# Swapping residues in an antibody against a clostridial nucleotidyltransferase domain protein

The target was a nucleotidyltransferase domain-containing protein from Clostridia: MRKRYSLIKKKRSVILNKIKDLLAAKKEISFVYVHGSFIDGETFSDIDIAVYLSPMPAGTDSIYYEFALESAIEEQTGYPVDVRIINKAPLSFKFSVLRSGKCILEKDEDLRVAFQERTTSMYYDFAPFREQYLKEVLKL

The starting antibody Fv, numbered sequentially along each chain: VH: QVQLQESGPGLVKPSETLSLTCAVSGYSISDYRYLGWIRQPPGKGLEWIGSINRREITAYNPSLKSRVTISVDTSKNQFSLKLSSVTAADTAVYYCAGAGFGSYALSNWGQGTLVTVSS VL: QSVLTQPPSVSAAPGQKVTISCSGSSSNVGGMLVSWYQQLPGTAPKRLIYDNSKRSSGIPDRFSGSKSGTSATLGITGLQTGDEADYYCGTHKGKISVVFGGGTKLEIK

Backbone model:
């Protein structure tokens, strides 16, 4: 059975503010969503964080960047953390984060709104086509 | 005290499936960032086989990928390895390991179990 | 062959110092965190160093790790006969994909 945590809403807000303050100091982070069961569940197993970078740091390996953020946030919060750079994440993941996640940091509103509009538009344009294609491919 | 212990048949016939279980005590398997299987042929170096994380997402060594399955049973605090279609080249000591809180580097290792593939 | 290159063996006398190198590329050693493992004869690997230079709990400070460019180094001072072992460096190719060096046998003469 995966370890689960139970925290009241007030304590979750304290943790979100710690995450916000830590990430706000990173110049390349433009906006941040927290998603998953930490936001919408009675219990959670980790804290899922999506970050949008602008500009993308030159020569930075995205896996190393995600490792460093996870370690720093885990040290501050004491909970398991999963960080993902959302800039080039799969479309279905981007949409899931926007639909059910909470934006906790926004340095550039126009950039976040543009990301949301583009992601939502692309998702609805492809959703019925993708479902039809998968049904036809599964027959193959 | 945290302990990982491999178990399974020490002798497997060619073309059959090697099946191992890693039992974890003193620590919840769900608290590892990921769990992995590593093997070491006699007199040779360490070879990563594959890993599984808390969300059951897997990664496998490309040279073994088509033959490897790693799974988790959180109710038993165990995870397992299946390696299909074995040959003598799969003879090795097999280790399970986990990466704990604070780093992605593997921190806890089992004692290892020798698996011999012989006709 | 291993993506991470280590010397096959090194040797030194008790009380001396030795270094073990781990050479890779900008995409693994240069861009990733390096770990070091000790494997005493007939035993499982034990993590010595993680995140380039941090010692695991219970590891004496005569073991040290560093990284420069695409090369990582394990340093061992005050060598003891009990340090005779195989030493492996490790990195990640992805969050849960692991890469090991070929290993270095340390002989104490």
């Amino acid at each position: 059975m995966r370890k689960r945590y139970s925290l009241i809403k007030k304590k979750r807000s304290v943790i979100l503010n710690k995450i916000k303050d830590l990430l706000a100091a990173k110049k390349e982070i433009s906006f941040v969503y927290v998603h998953g069961s930490f936001i919408d569940g009675e219990t959670f197993s980790d804290i899922d964080i999506a970050v949008y970078l602008s500009p993308m740091p030159a020569g930075t390996d995205s896996i190393y960047y995600e490792f460093a953020l996870e370690s720093a946030i885990e040290e501050q919060t004491g909970y398991p953390v999963d960080v993902r750079i959302i800039n080039k994440a799969p479309l279905s993941f981007k949409f899931s984060v926007l639909r059910s996640g909470k934006c906790i940091l926004e340095k550039d509103e126009d950039l976040r709104v543009a990301f949301q509009e583009r992601t939502t538009s692309m998702y609805y344009d492809f959703a019925p086509f993708r479902e039809q294609y998968l049904k036809e491919v599964l027959k193959l | 005290q945290v302990q990982l212990q491999e178990s399974g048949p020490g002798l497997v016939k060619p073309s059959e499936t090697l099946s191992l279980t890693c039992a974890v005590s003193g620590y919840s398997i769900s608290d590892y960032r990921y769990l992995g299987w590593i093997r070491q042929p006699p007199g040779k170096g360490l070879e990563w086989i594959g890993s599984i994380n808390r969300r059951e997402i897997t990664a496998y060594n490309p040279s073994l990928k088509s033959r490897v399955t790693i799974s988790v049973d959180t109710s038993k605090n165990q995870f397992s390895l299946k390696l299909s279609s074995v040959t003598a080249a799969d003879t090795a000591v097999y280790y399970c390991a986990g990466a704990g809180f604070g780093s992605y580097a593997l921190s806890n290792w089992g004692q290892g179990t020798l698996v011999t593939v012989s006709s | 062959q291993s993506v991470l290159t280590q010397p096959p063996s090194v040797s030194a006398a008790p009380g001396q110092k030795v270094t073990i190198s781990c050479s890779g590329s900008s995409s693994n050693v240069g861009g990733m965190l390096v770990s070091w493992y000790q494997q005493l004869p007939g035993t499982a690997p034990k993590r010595l160093i993680y995140d380039n230079s941090k010692r695991s709990s219970g590891i004496p400070d005569r073991f040290s790790g560093s990284k420069s460019g695409t090369s990582a180094t394990l340093g061992i001072t005050g060598l003891q006969t009990g340090d005779e072992a195989d030493y492996y460096c490790g990195t990640h190719k992805g969050k849960i994909s692991v890469v090991f060096g070929g290993g270095t046998k340390l002989e104490i003469k």

Every structure and binding outcome below was computed, and none was measured.

## Step 1: heavy arginine 55 to aspartate, light serine 27 to asparagine

These swaps reversed a charge in CDR-H2 and enlarged a polar residue in CDR-L1. The starting antibody could not be placed reliably on the target, so the old contacts were unknown.

The pair was predicted to bind worse and was dropped. Its placement was also uncertain, leaving no structural explanation.

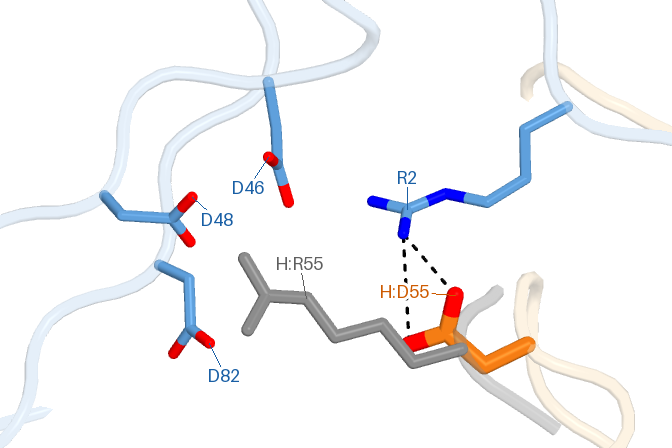
Heavy arginine 55 (gray) to aspartate (orange), with target Arg2, Asp46, Asp48 and Asp82 in blue. Here and below, any dashes link polar atoms that lie close in one sampled model; some don't hold up in repeat predictions, and the text doesn't count them.

## Step 2: heavy glycine 102 to aspartate, heavy tyrosine 104 to phenylalanine

CDR-H3 gained an acid and lost a hydroxyl, again at positions with no known partners.

This variant scored below the start, which remained the best design so far. No dependable binding mode emerged to show why.

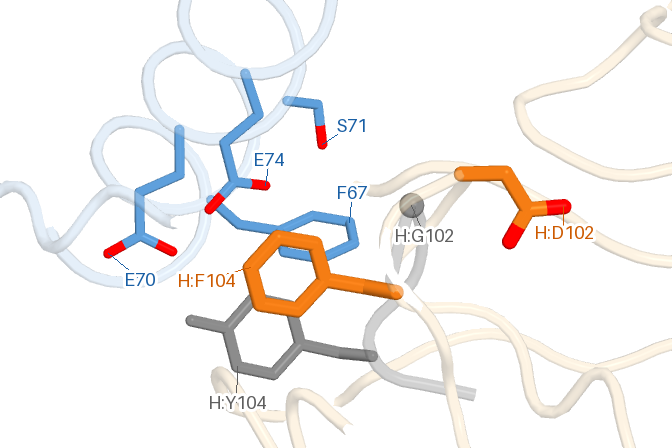
Heavy glycine 102 to aspartate and tyrosine 104 to phenylalanine, with target Phe67, Glu70, Ser71 and Glu74.

## Step 3: light histidine 92 to asparagine, light lysine 95 to arginine

Both swaps lay in CDR-L3, whose contacts were still undefined.

They were computed to be favorable and were kept. A well-defined complex now appeared. Light Asn92 lay against target Phe67 and made a backbone hydrogen bond to target Tyr64. Light Arg95 formed salt bridges with target Glu66, Glu70 and Asp82 and hydrogen-bonded to the backbone of target Val83. Arginine's broad guanidinium group can engage more acceptors than lysine's amine, which probably suited this acidic patch, although neither swap was tested alone.

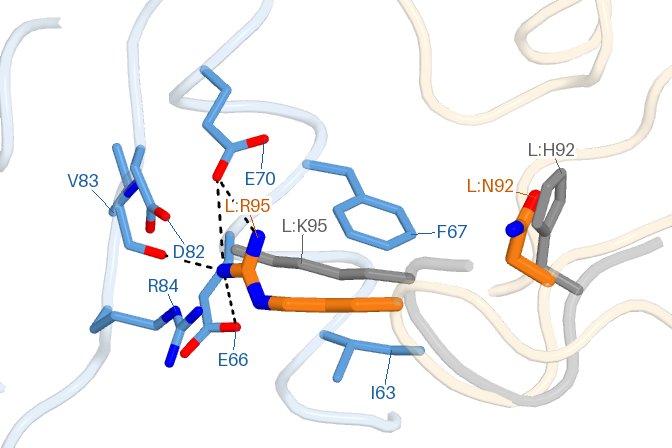
Light histidine 92 to asparagine and lysine 95 to arginine, with target Glu66, Phe67, Glu70, Asp82 and Val83.

## Step 4: heavy phenylalanine 101 to methionine, light arginine 95 to leucine

Heavy Phe101 in CDR-H3 rested on target Glu74, Tyr79 and Pro80. Light Arg95 held the acidic patch while leaning on target Phe67 and Arg84.

The combination was predicted to be strongly deleterious and was discarded. The antibody no longer had a reliable placement. Leucine cannot form salt bridges, a likely cause, though losing the aromatic ring may have contributed.

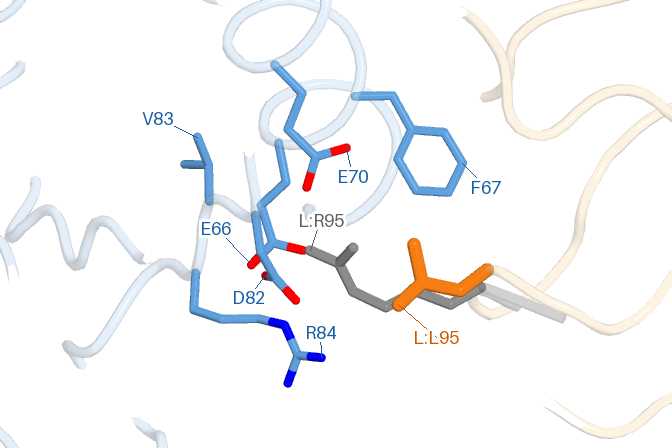
Light arginine 95 to leucine, overlaid on the earlier pose, with target Glu66, Phe67, Glu70, Asp82 and Arg84.

## Step 5: heavy arginine 54 to tyrosine, heavy arginine 55 to lysine

Both CDR-H2 arginines sat near the positive charge of target Arg2, and heavy Arg54 touched it.

The swaps were expected to help and were carried forward. Heavy Tyr54 lay against target Asp46 and Pro80 and hydrogen-bonded to that aspartate, with which heavy Lys55 formed a salt bridge. Nearby, heavy Asp31 paired with target Lys3, heavy Glu56 bonded to the backbone of target Met1, and heavy Ser30 left target Arg2. Less crowding of positive charge plausibly let these loops settle.

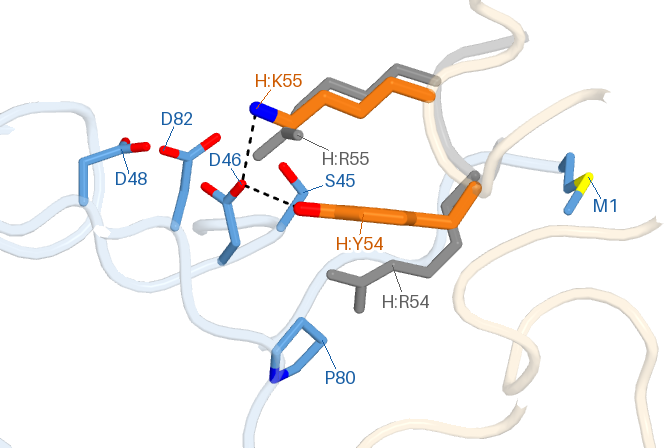
Heavy arginine 54 to tyrosine and arginine 55 to lysine, the old binder overlaid on the new pose, with target Met1, Asp46, Pro80 and Asp82.

## Step 6: heavy tyrosine 104 to phenylalanine, light methionine 32 to leucine

Heavy Tyr104 covered target Phe67 and Glu70 and hydrogen-bonded to the latter. Light Met32 in CDR-L1 touched target Tyr64.

The variant scored far below the best design so far and was set aside. Its binding mode became uncertain. Both variants lacking this hydroxyl had lost ground, suggesting that it mattered, but each carried another swap. Here, branched leucine may also have fitted less well than flexible methionine.

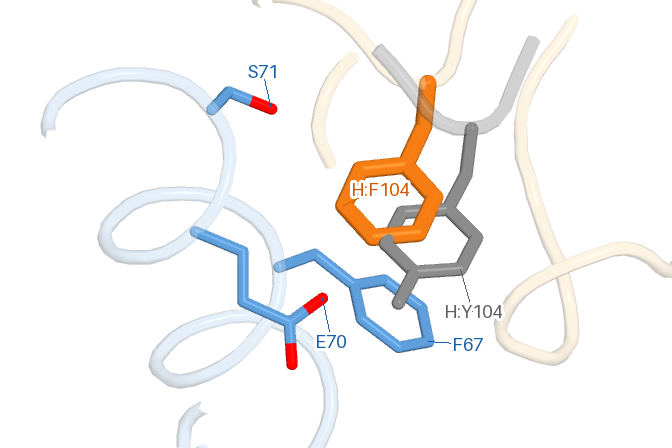
Heavy tyrosine 104 to phenylalanine, with target Phe67, Glu70 and Ser71.

## Step 7: light glycine 31 to alanine

Light Gly31 in CDR-L1 only grazed target Tyr64.

Adding a methyl group was computed to be unfavorable, so glycine stayed. Alanine made the same faint contact, but light Met32 shifted from target Tyr64 to Ile63, and light Thr91 and Asn92 lost their hydrogen bonds to that tyrosine. Glycine may have allowed a loop shape that kept these neighbors in position.

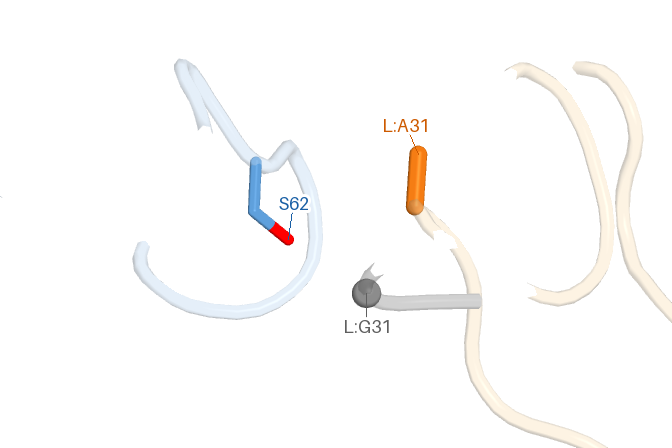
Light glycine 31 to alanine, the old binder overlaid on the new pose, with target Ser62.

## Step 8: heavy serine 30 to tyrosine, light arginine 95 to histidine

Heavy Ser30 in CDR-H1 hydrogen-bonded to the backbone of target Met1. Light Arg95 bridged target Glu66 and Glu70 while tucked against Ile63, Phe67 and Arg84.

This pair was predicted to bind far worse and was not kept. No trustworthy complex remained. Histidine is shorter than arginine and mostly uncharged, so it probably failed to hold the acids, as leucine may have. The bulky new tyrosine could have shared the blame.

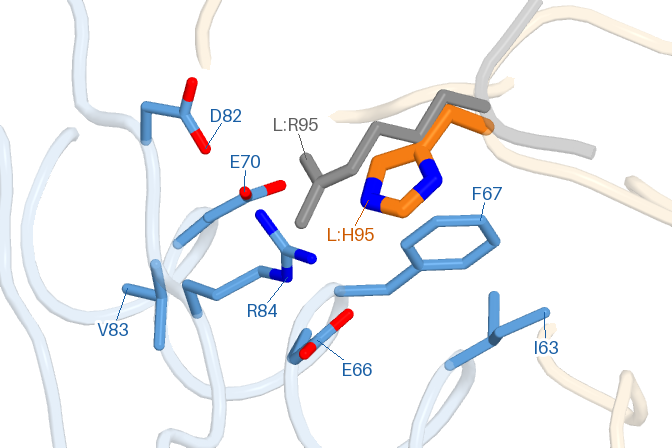
Light arginine 95 to histidine, with target Ile63, Glu66, Phe67, Glu70 and Arg84.

## Step 9: light valine 29 to serine

Light Val29 in CDR-L1 had no lasting contact with the target.

Serine was predicted to be beneficial and joined the best design so far. It made no consistent contact either, and light Thr91 lost its hydrogen bond to target Tyr64, so that bond appeared dispensable. The contacts did not explain the gain.

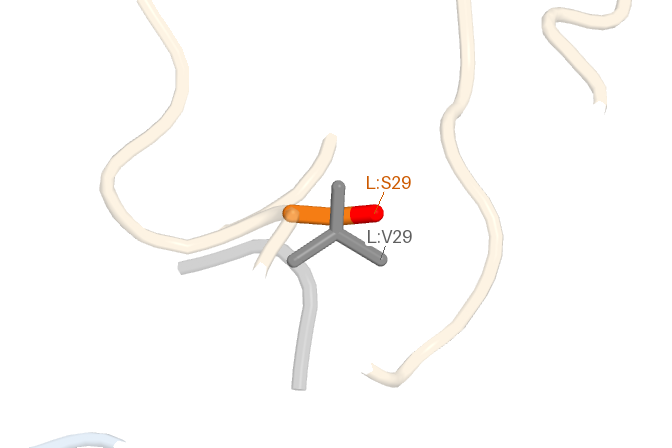
Light valine 29 to serine, with no target residue near enough to show.

## Step 10: light lysine 93 to glutamate

Light Lys93 in CDR-L3 brushed target Ile63 and Tyr64.

Reversing its charge was predicted to be roughly neutral, and lysine was retained. Glutamate skimmed the same residues. With no charged partner, this position probably cared little about the sign.

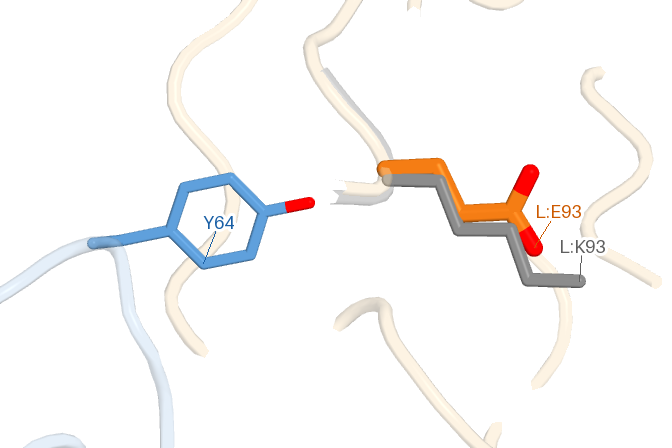
Light lysine 93 to glutamate, with target Tyr64.

## Step 11: light isoleucine 96 to valine

Light Ile96 followed Arg95 in CDR-L3 but did not engage the target consistently.

The smaller side chain scored above the best design so far and was adopted. Valine found no target partner either. An indirect effect on the loop was possible, but the contacts gave no evidence of one.

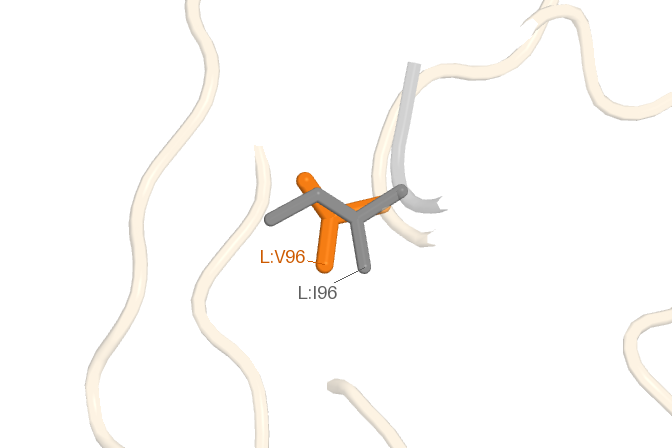
Light isoleucine 96 to valine, with no target residue close enough to draw.

## Step 12: heavy alanine 59 to glycine, light valine 98 to leucine

Neither heavy Ala59 in CDR-H2 nor light Val98 in CDR-L3 kept contact with the target.

Together the swaps were expected to help, and both were kept. The new residues also stayed off the interface. The only contact change brought heavy Lys55 near the like charge of target Arg84, which did not account for the improvement.

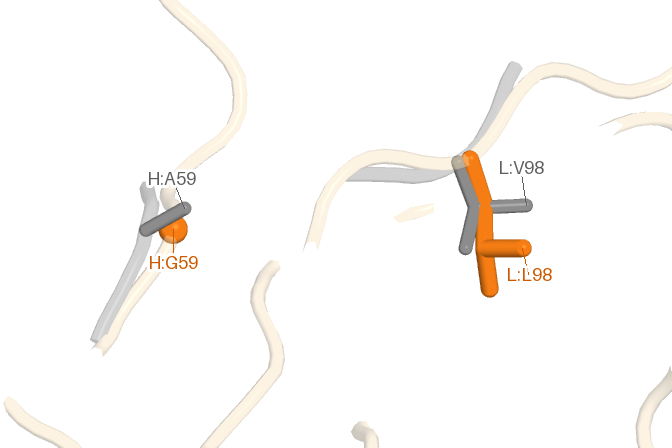
Heavy alanine 59 to glycine and light valine 98 to leucine, with no target residue in range.

## Step 13: heavy phenylalanine 101 to lysine, heavy serine 103 to aspartate

In CDR-H3, heavy Phe101 lay across target Glu74 and Pro80, while heavy Ser103 just reached target Ser71.

The charged replacements were computed to be highly unfavorable and were dropped. Heavy Lys101 traded the ring's packing for a hydrogen bond to the backbone of target Gly78, and heavy Asp103 had no stable partner. Light Asn92 picked up contact with target Phe67. Lost aromatic packing would also fit step 4, though adding an acid near an acidic helix may have hurt too.

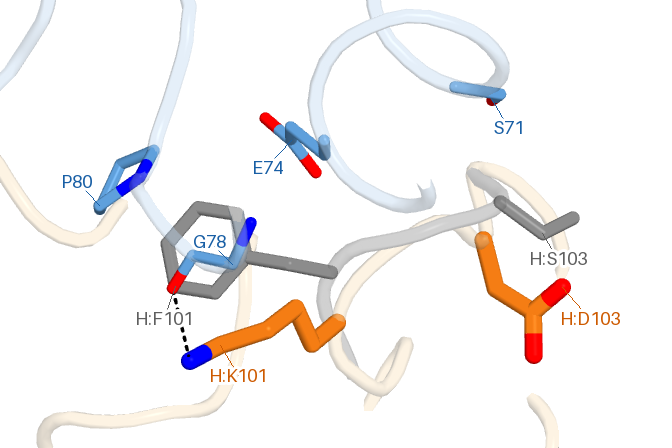
Heavy phenylalanine 101 to lysine and serine 103 to aspartate, with target Ser71, Glu74, Gly78 and Pro80.

## Step 14: heavy aspartate 31 to tryptophan

Heavy Asp31 in CDR-H1 formed a salt bridge with target Lys3.

With tryptophan, the antibody was predicted to bind worse, so aspartate remained. The indole rested on the same lysine, and light Leu33 lost touch with target Tyr64. Extra bulk apparently did not make up for the missing charge pair.

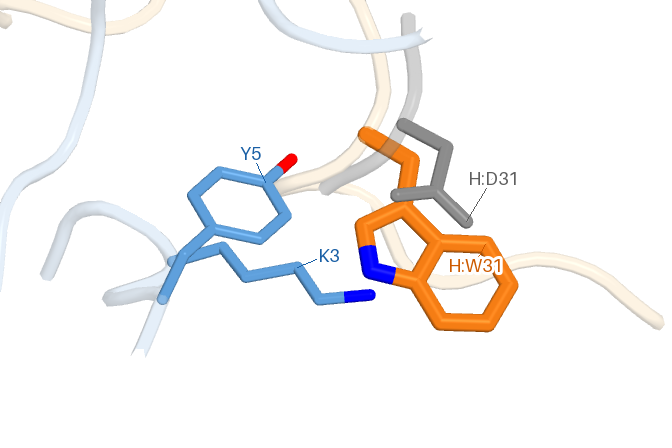
Heavy aspartate 31 to tryptophan, with target Lys3 and Tyr5.

## Step 15: heavy arginine 33 to lysine, heavy tyrosine 54 to methionine

Heavy Arg33 in CDR-H1 formed salt bridges with target Glu70 and Glu74. Heavy Tyr54 hydrogen-bonded to target Asp46 and also touched Pro80.

These swaps were expected to hurt badly and were rejected. Heavy Lys33 reached only target Glu74, heavy Met54 turned to target Arg2, and heavy Lys55 lost a salt bridge it had by then formed with target Asp82. Heavy Ser30 and Phe101 gained some packing, which probably could not replace the polar network. The two swaps' effects could not be separated.

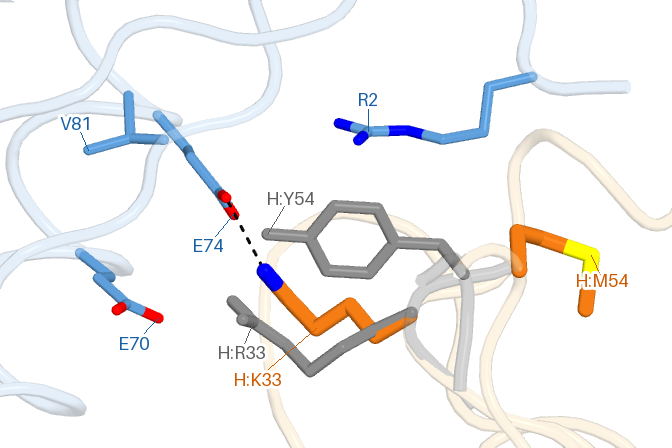
Heavy arginine 33 to lysine and tyrosine 54 to methionine, the old binder overlaid on the new pose, with target Arg2, Glu70, Glu74 and Val81.

## Step 16: heavy glycine 102 to tyrosine

Heavy Gly102 in CDR-H3 used its backbone to hydrogen-bond to target Ser71 and Glu74.

Tyrosine was predicted to be deleterious and was not adopted. It preserved those bonds and added packing against target Glu74 and Glu75, so the contacts did not explain the loss. The loop may have needed glycine's backbone freedom, which would also fit the aspartate variant in step 2.

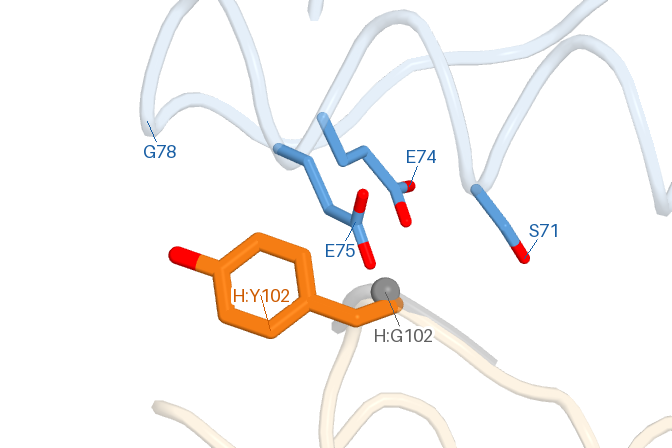
Heavy glycine 102 to tyrosine, with target Ser71, Glu74, Glu75 and Gly78.

## The overall best design

The best design came from step 12 and also carried the swaps from steps 3, 5, 9 and 11. It was predicted to bind far better than the start, with a well-defined interface.

Its sequence: VH: QVQLQESGPGLVKPSETLSLTCAVSGYSISDYRYLGWIRQPPGKGLEWIGSINYKEITGYNPSLKSRVTISVDTSKNQFSLKLSSVTAADTAVYYCAGAGFGSYALSNWGQGTLVTVSS VL: QSVLTQPPSVSAAPGQKVTISCSGSSSNSGGMLVSWYQQLPGTAPKRLIYDNSKRSSGIPDRFSGSKSGTSATLGITGLQTGDEADYYCGTNKGRVSLVFGGGTKLEIK

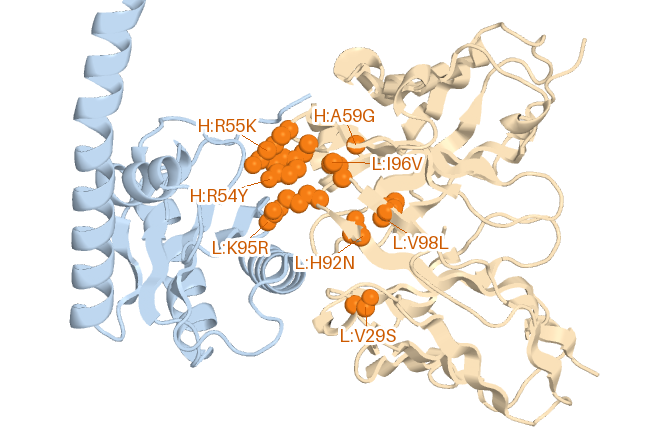
The final complex, with the target pale blue, the antibody pale orange and side chains that differ from the start as orange spheres.

## What this target wants from a binder

The predictions favored arginines facing the target's acidic helix: light Arg95 for Glu66 and Glu70, and heavy Arg33 for Glu70 and Glu74. Aromatic rings filled out the interface, with heavy Phe101 on target Glu74 and Pro80, and heavy Tyr104 and Tyr54 combining packing with hydrogen bonds to target Glu70 and Asp46, respectively.

Toward the edges, the favored design paired heavy Asp31 with target Lys3, and heavy Lys55 with target Asp46 and Asp82. Polar heavy Ser30 and Glu56 held the backbone of target Met1. Hydrophobic light Met32 and Leu33, along with the backbone of light Asn92, met target Tyr64. Glycine was preferred at heavy 102 and light 31, and modest swaps at loop positions off the interface were worth trying.

The predictions argued against enlarging those glycines or trading a salt bridge for bulk. On the less certain evidence of paired swaps, they also disfavored crowding positive charge near target Arg2, replacing the central arginines, and removing the interface rings or their hydroxyls.